# Fitting a nanobody to a polymerase surface

How can a binder cover exposed hydrophobic side chains while also satisfying the backbone groups and charges around them? That is the problem at this site on a DNA-directed DNA polymerase from Nostocaceae, where a strand and a loop run beside a helix. Our binder is a nanobody, with three variable loops, CDR1 to CDR3. All structures and binding effects here are inferred by computation, not observed.

Target, possibly a single domain: MQIANCYVQANRVRKSIGAETSFAQDLSDVGQMLQELEQITKIVEQRLDQHETRGRTLTLKVKFSDYHQITRSKTMLAPISELSTIFEIAKALFESIDLENRSIRLLGISLSNLDNAKQTQAIQLPLFQNGNIIF

Starting binder: QVQLVESGGGLVQAGGSLRLSCAASGITGILYAMGWYRQAPGKERELVAGIGSRTGSTYYADSVKGRFTISRDNAKNTVYLQMNSLKPEDTAVYYCAAQESIFSDYFYWGQGTQVTVSS

Backbone model:
Amino acid sequence: MQIANCYVQANRVRKSIGAETSFAQDLSDVGQMLQELEQITKIVEQRLDQHETRGRTLTLKVKFSDYHQITRSKTMLAPISELSTIFEIAKALFESIDLENRSIRLLGISLSNLDNAKQTQAIQLPLFQNGNIIF
Amino acid sequence: QVQLVESGGGLVQAGGSLRLSCAASGITGILYAMGWYRQAPGKERELVAGIGSRTGSTYYADSVKGRFTISRDNAKNTVYLQMNSLKPEDTAVYYCAAQESIFSDYFYWGQGTQVTVSS
Repeated sequence: MQIANCYVQANRVRKSIGAETSFAQDLSDVGQMLQELEQITKIVEQRLDQHETRGRTLTLKVKFSDYHQITRSKTMLAPISELSTIFEIAKALFESIDLENRSIRLLGISLSNLDNAKQTQAIQLPLFQNGNIIF
Repeated sequence: QVQLVESGGGLVQAGGSLRLSCAASGITGILYAMGWYRQAPGKERELVAGIGSRTGSTYYADSVKGRFTISRDNAKNTVYLQMNSLKPEDTAVYYCAAQESIFSDYFYWGQGTQVTVSS
């Protein structure tokens, strides 16, 4: 007889690590948008290091002033965790978006398809850190 | 233009080993990363292993960790997948994939090589 489903301790692993920022005033200057994206990238890199993990899929989230939200993702064949690589991918995704002269209300970055993610159950809840929502 | 040619597939008994190779040609620079996907009948294609060309950073799917090893020979522009302790569940067509740069919108794909693991 095959072993029944006796494994009550299912391995539950963190599926993503990310951070996002809502702006008190919507941003319309691309240079400022990129500065904010870089700051979010630093937060994500620090959290990847804290969790001793790396991701293969980077997702950029942009919410416009009318609350329309879009995402852009890129999946890599090898895990990424380095700040410069995360930022260059996020920047490339951001530059691929036609803003259509709109202001943005929120920027976010997350890494998924994590490598070395582990067994301890984690309920991923939004947290605030330095004015950012981390998750 | 990058072209990928896989080899090394075949029929093997459970518990056995196979070594897949993928030779890349048409490279105008160093590829950012290479990897192996597999697709079993009726299932979606899944990434099995990947390796970064310059960092050597590797990825393995949970189902193959400890059994499969990806490696690269830069002199031959070739990546290998050493598959040990093979299980019937590993039966699939294995595809080599290459990512030219972090800015690439698509992967290059090989034609695939069949791996069949009999019990």

Numbering is sequential along each chain, not an antibody scheme. Mutated residues always belong to the binder, and the residues they touch belong to the target. Each step modifies the running best.

## Step 1: I30S, R54K, Q99E

Ile30 in CDR1 and Arg54 in CDR2 make no steady contact. Gln99 in CDR3 lies against Met76 and Leu77 and hydrogen-bonds to the Leu77 backbone. With these mutations, predicted affinity falls far below that of the running best.

No reliable pose emerges. Glutamate lacks glutamine's side-chain hydrogen-bond donor and may bury a charge, though the other mutations could contribute.

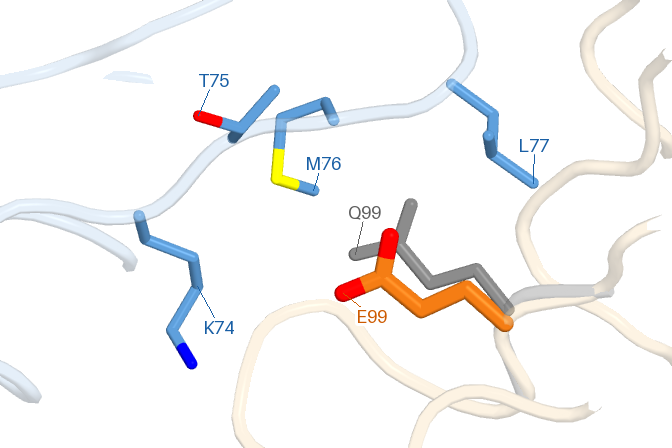
Q99E overlaid on the earlier pose near Met76 and Leu77, with the old side chain gray, the new one orange and target residues blue. These views use one predicted model apiece and draw its polar contacts as dashes; a bond that most other predictions lack is treated as absent in the text.

## Step 2: A97V, F103E

In CDR3, Ala97 touches Leu77, and Phe103 rests on the helix at Ala92. Given both mutations, predicted binding drops sharply.

The model cannot place the binder confidently. Valine may crowd Leu77, while glutamate puts a charge by a nonpolar patch.

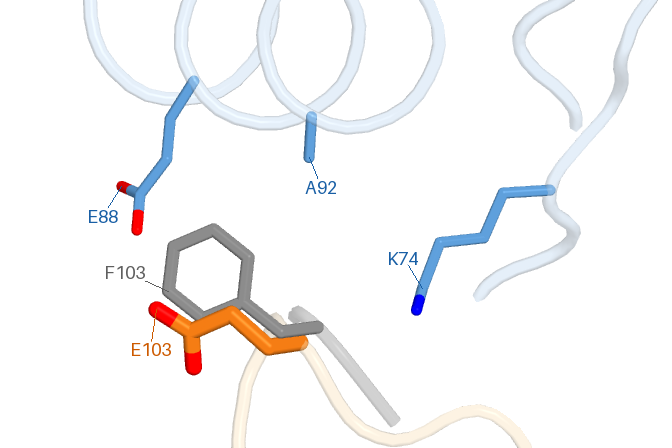
F103E with target Lys74, Glu88 and Ala92.

## Step 3: Y59W, E100R

Tyr59 in CDR2 contacts Arg56, Pro79 and Asp115; Glu100 in CDR3 has no steady partner. If the binder takes on this pair, engagement will likely be enhanced. We keep both.

Trp59 retains those contacts and adds hydrogen bonds to the backbone of Asn113 and Leu114. Its larger ring plausibly explains the gain, although Arg100, also without a partner, changes the charge.

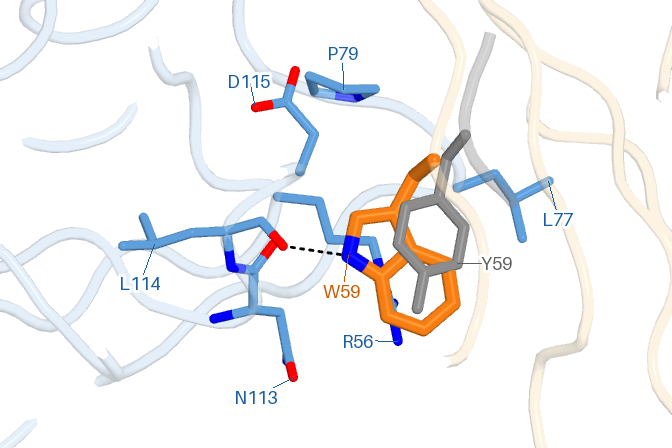
Y59W among target Arg56, Pro79, Asn113, Leu114 and Asp115.

## Step 4: A33L, F107Y

Ala33 in CDR1 grazes Leu77 and Ala78, while Phe107 in CDR3 leans on Leu77. With these included, the binder is expected to badly underperform the running best.

Its placement becomes uncertain. Both side chains grow, perhaps beyond the room available around Leu77.

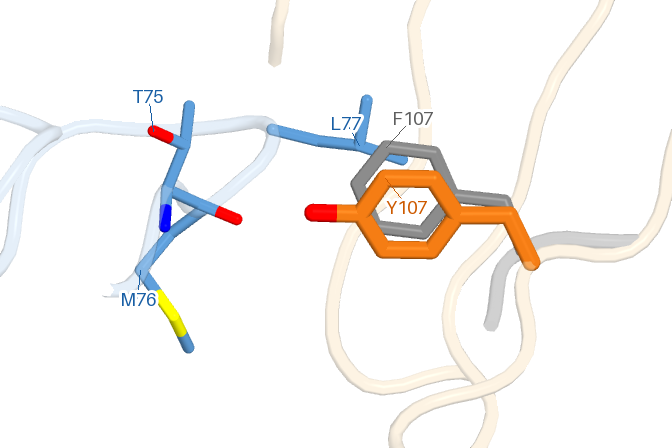
F107Y overlaid on the earlier pose near target Met76 and Leu77.

## Step 5: W59Y, Q99E

Trp59 bonds to the backbone of Asn113 and Leu114, and Gln99 to that of Leu77. The variant's computed affinity is greatly decreased.

No dependable pose remains. Since the starting binder docks with Tyr59, suspicion falls again on Glu99.

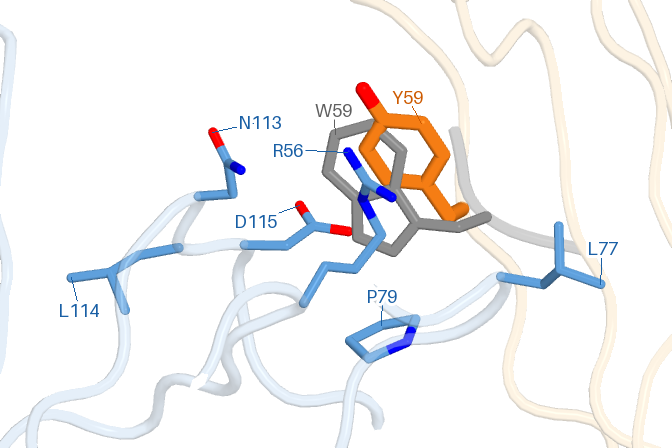
W59Y beside target Pro79, Asn113 and Leu114.

## Step 6: I102H, D105L

In CDR3, Ile102 nestles against Met76, Thr85 and Ile89, while Asp105 now only brushes Lys74. Predicted binding drops steeply.

His102 touches Thr85, Glu88 and Ile89 but loses Met76, suggesting that a polar ring fits this hydrophobic patch poorly. Leu105 stays near Lys74 but cannot complement its charge.

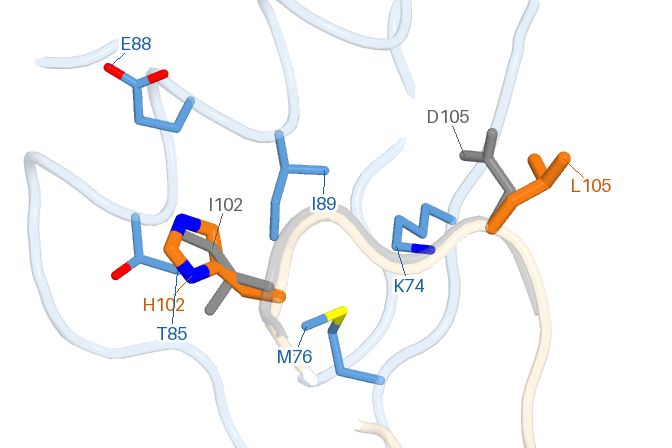
I102H and D105L near target Lys74, Met76 and Ile89, with the old binder overlaid on the new pose.

## Step 7: G35K, A97L

Gly35 in CDR1 lightly touches Leu77, and Ala97 sits against it. With both enlarged, engagement will likely be severely impaired.

The model finds no convincing arrangement. These small residues probably leave the hollow that Leu77 occupies.

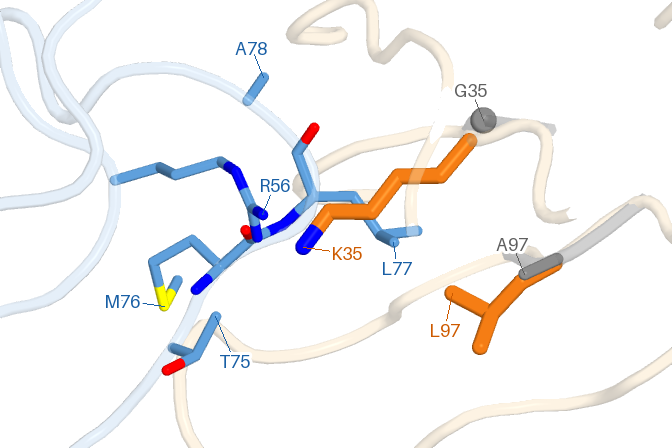
G35K and A97L overlaid on the earlier pose around target Leu77.

## Step 8: G52A, S57T, F103Y

In CDR2, Gly52 skims Ala78, while Ser57 touches Pro79 and hydrogen-bonds to Ser81. Phe103 contacts Glu88 and Ala92. This variant is predicted to track the running best closely, and is not carried forward.

Ala52 still skims Ala78. Thr57 keeps Pro79 but loses the Ser81 bond, while Tyr103 keeps Ala92 and bonds to Glu88. The gain and loss may cancel.

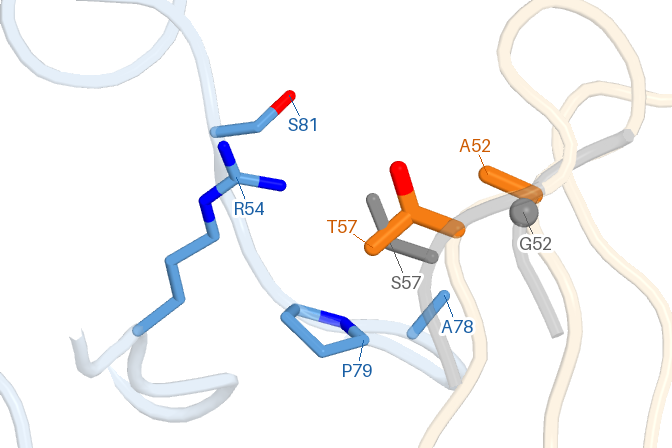
S57T and G52A near target Ala78, Pro79 and Ser81.

## Step 9: S57D, I102S

Ser57 meets Pro79 and Ser81; Ile102 covers Met76, Thr85 and Ile89. Modelled affinity is much lower than for the running best.

The binder has no clear pose. Serine is probably too small and polar to replace isoleucine, and Asp57 may add a cost of its own.

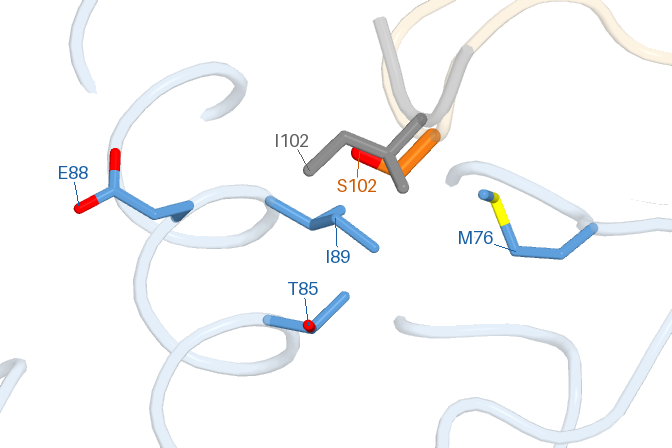
I102S overlaid on the earlier pose near target Met76, Thr85 and Ile89.

## Step 10: Y32F, G50Y

Tyr32 in CDR1 rests on Met76, and Gly50 in CDR2 grazes Leu77 and Ala78. Given these mutations, predicted binding falls heavily.

Docking is unresolved. A ring in place of glycine seems more disruptive than a lost hydroxyl, but the two are not separated here.

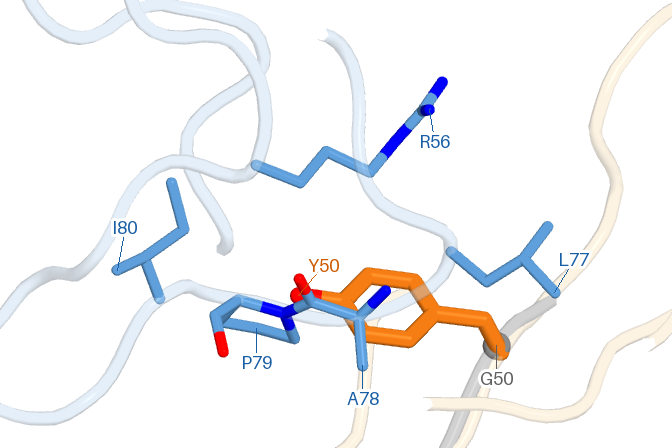
G50Y overlaid on the earlier pose by target Leu77 and Ala78.

## Step 11: W59R, D105Y

Trp59 lies against Arg56, Pro79 and Asp115, and Asp105 is at the edge of Lys74. Engagement will likely be much weaker.

No trustworthy pose results. Arg59 may repel the target's Arg56, and Tyr105 removes a negative charge near Lys74.

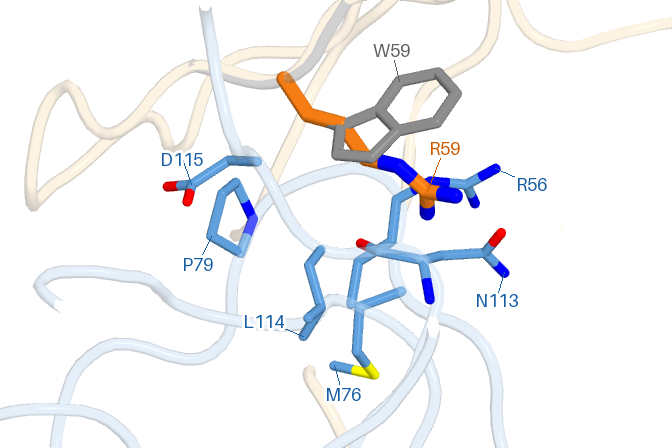
W59R overlaid on the earlier pose among target Arg56, Pro79 and Asp115.

## Step 12: Y32T, A97M

Tyr32 covers Met76, and Ala97 borders Leu77. With this pair, the binder is expected to trail the running best by a wide margin.

Its position is again undefined. Threonine may not reach Met76, and methionine, like valine and leucine, may overfill position 97.

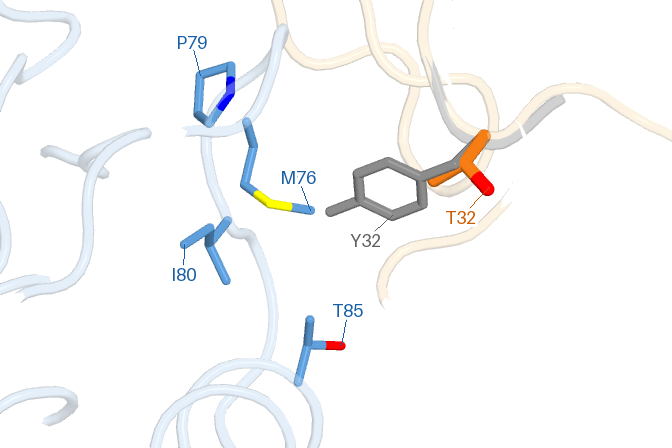
Y32T overlaid on the earlier pose near target Met76.

## Step 13: G50L, S104K

Gly50 lies close to Leu77 and Ala78, while the backbone of Ser104 in CDR3 hydrogen-bonds to Lys74. Predicted affinity decreases markedly.

The model settles on no pose. Bulk at position 50 is again suspect, and the new lysine may repel Lys74.

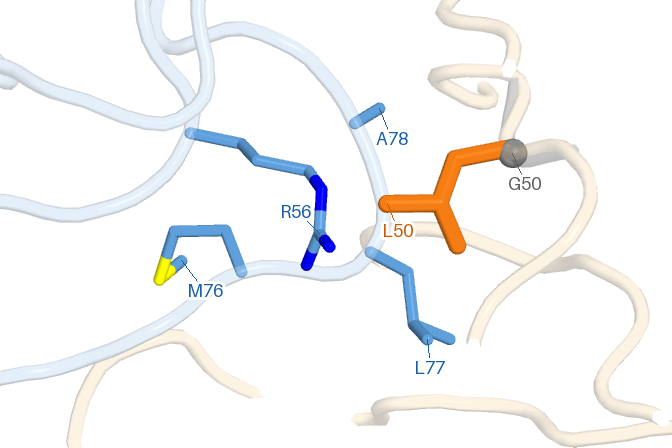
G50L overlaid on the earlier pose by target Leu77 and Ala78.

## Step 14: S57T, F107K

Ser57 contacts Pro79 and Ser81, and Phe107 contacts Leu77. Given these mutations, predicted binding rises, and both join the running best.

Thr57 keeps only Pro79. Lys107 still touches Leu77, presumably through its hydrocarbon stem. Elsewhere, binder Gln99 gains a bond to the Thr75 backbone, and binder Ala97 loses contact with Leu77. Thr57 brought no net gain in step 8, so Lys107 may be helping CDR3 settle, though it is never tested alone.

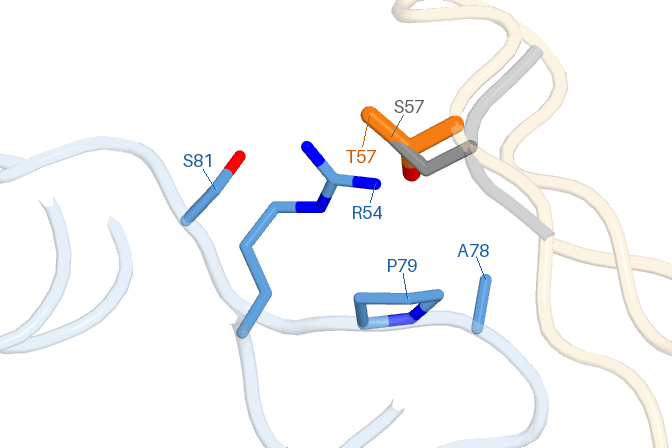
S57T near target Pro79 and Ser81.

## Step 15: W59Y, I102F

Trp59 bonds to the Asn113 backbone, and Ile102 fits between Met76, Thr85 and Ile89. If both are replaced, engagement will likely suffer greatly.

No firm pose is found. Phenylalanine is hydrophobic but may have the wrong shape, and losing tryptophan probably adds to the cost.

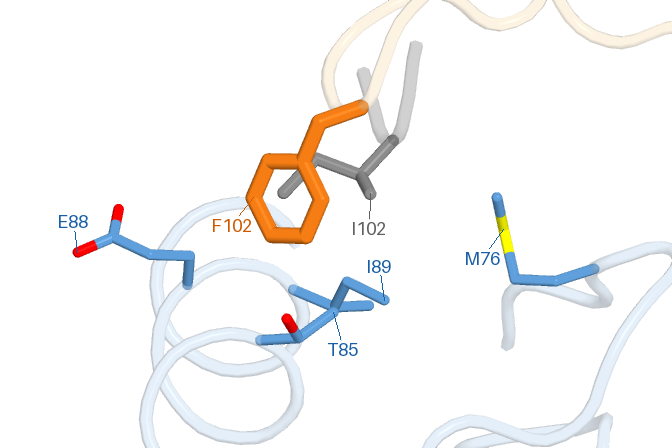
I102F overlaid on the earlier pose near target Met76, Thr85 and Ile89.

## Step 16: L31F, S101N, F103Y

Leu31 in CDR1 has no steady contact, Ser101 in CDR3 brushes Met76, and Phe103 rests on Ala92. With these included, the binder is predicted to outbind the running best. All three are kept.

Phe31 and Asn101 add no contacts. Tyr103 retains Ala92 and bonds to Lys74 through its own backbone, so the gain may reflect loop positioning more than the added hydroxyl.

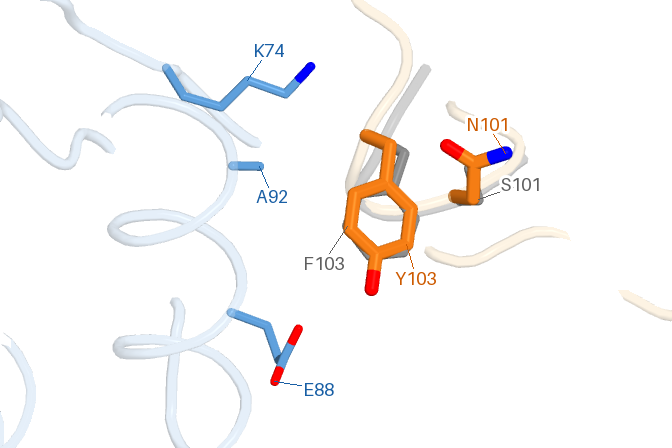
F103Y and S101N with target Lys74, Glu88 and Ala92.

## Step 17: W59Y, N101S

Trp59 retains its ring contacts and its Asn113 bond, while Asn101 just reaches Met76. Reverting both greatly decreases computed affinity.

The pose becomes unreliable. Both residues occur in earlier docked designs, so contacts alone do not explain so large a loss. Still, every variant that gives up Trp59 fares badly.

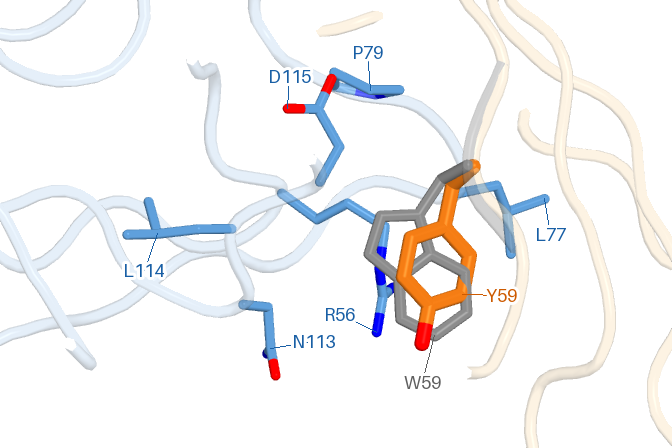
W59Y overlaid on the earlier pose near target Arg56, Pro79 and Asn113.

## Step 18: G52D, R54F

Gly52 skims Ala78, and binder Arg54 now forms a salt bridge with Glu82. Predicted binding drops substantially.

The model offers no credible pose. Phenylalanine cannot make the salt bridge, and aspartate brings a like charge toward Glu82.

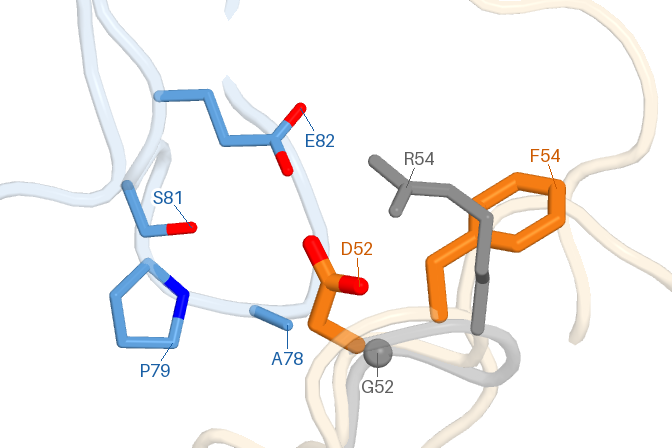
R54F and G52D overlaid on the earlier pose near target Ala78 and Glu82.

## What this target wants

The best design comes from step 16 and carries L31F, S57T, Y59W, E100R, S101N, F103Y and F107K. Its predicted binding is far better than the starting binder's, with moderate confidence in the interface.

Final binder: QVQLVESGGGLVQAGGSLRLSCAASGITGIFYAMGWYRQAPGKERELVAGIGSRTGTTWYADSVKGRFTISRDNAKNTVYLQMNSLKPEDTAVYYCAAQRNIYSDYKYWGQGTQVTVSS

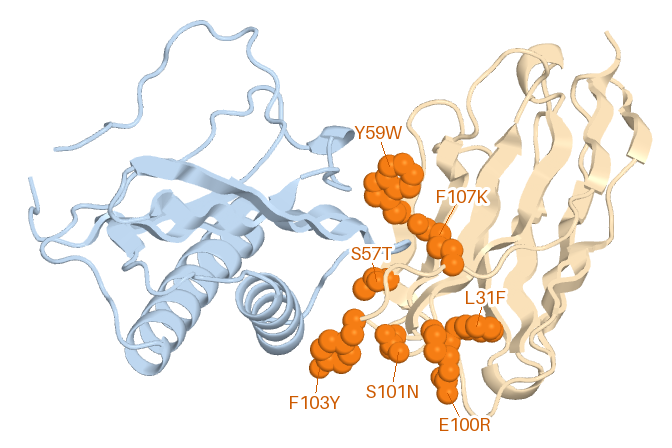
The final complex, with the target pale blue, the binder pale orange and the changed side chains as orange spheres.

The predictions favor enclosing the target's Met76 and Leu77. On the binder, Tyr32 and the branched, hydrophobic Ile102 cover Met76, while framework Tyr37 and Leu47 join Lys107 around Leu77. Gln99 supplies a neutral amide for the backbone of target Thr75 and Leu77.

Around that center, they favor tryptophan at binder position 59, against target Arg56, Pro79 and Asp115, and an aromatic ring at 103, over target Ala92. Binder Arg54 and Asp105 complement target Glu82 and Lys74, and the backbone at binder positions 103 and 104 also holds Lys74.

They disfavor bulk at binder positions 33, 35, 50 and 97, negative charge at 99 or 103, and polar or aromatic replacements for Ile102. Because mutations always come in groups, these preferences remain inferences about individual positions.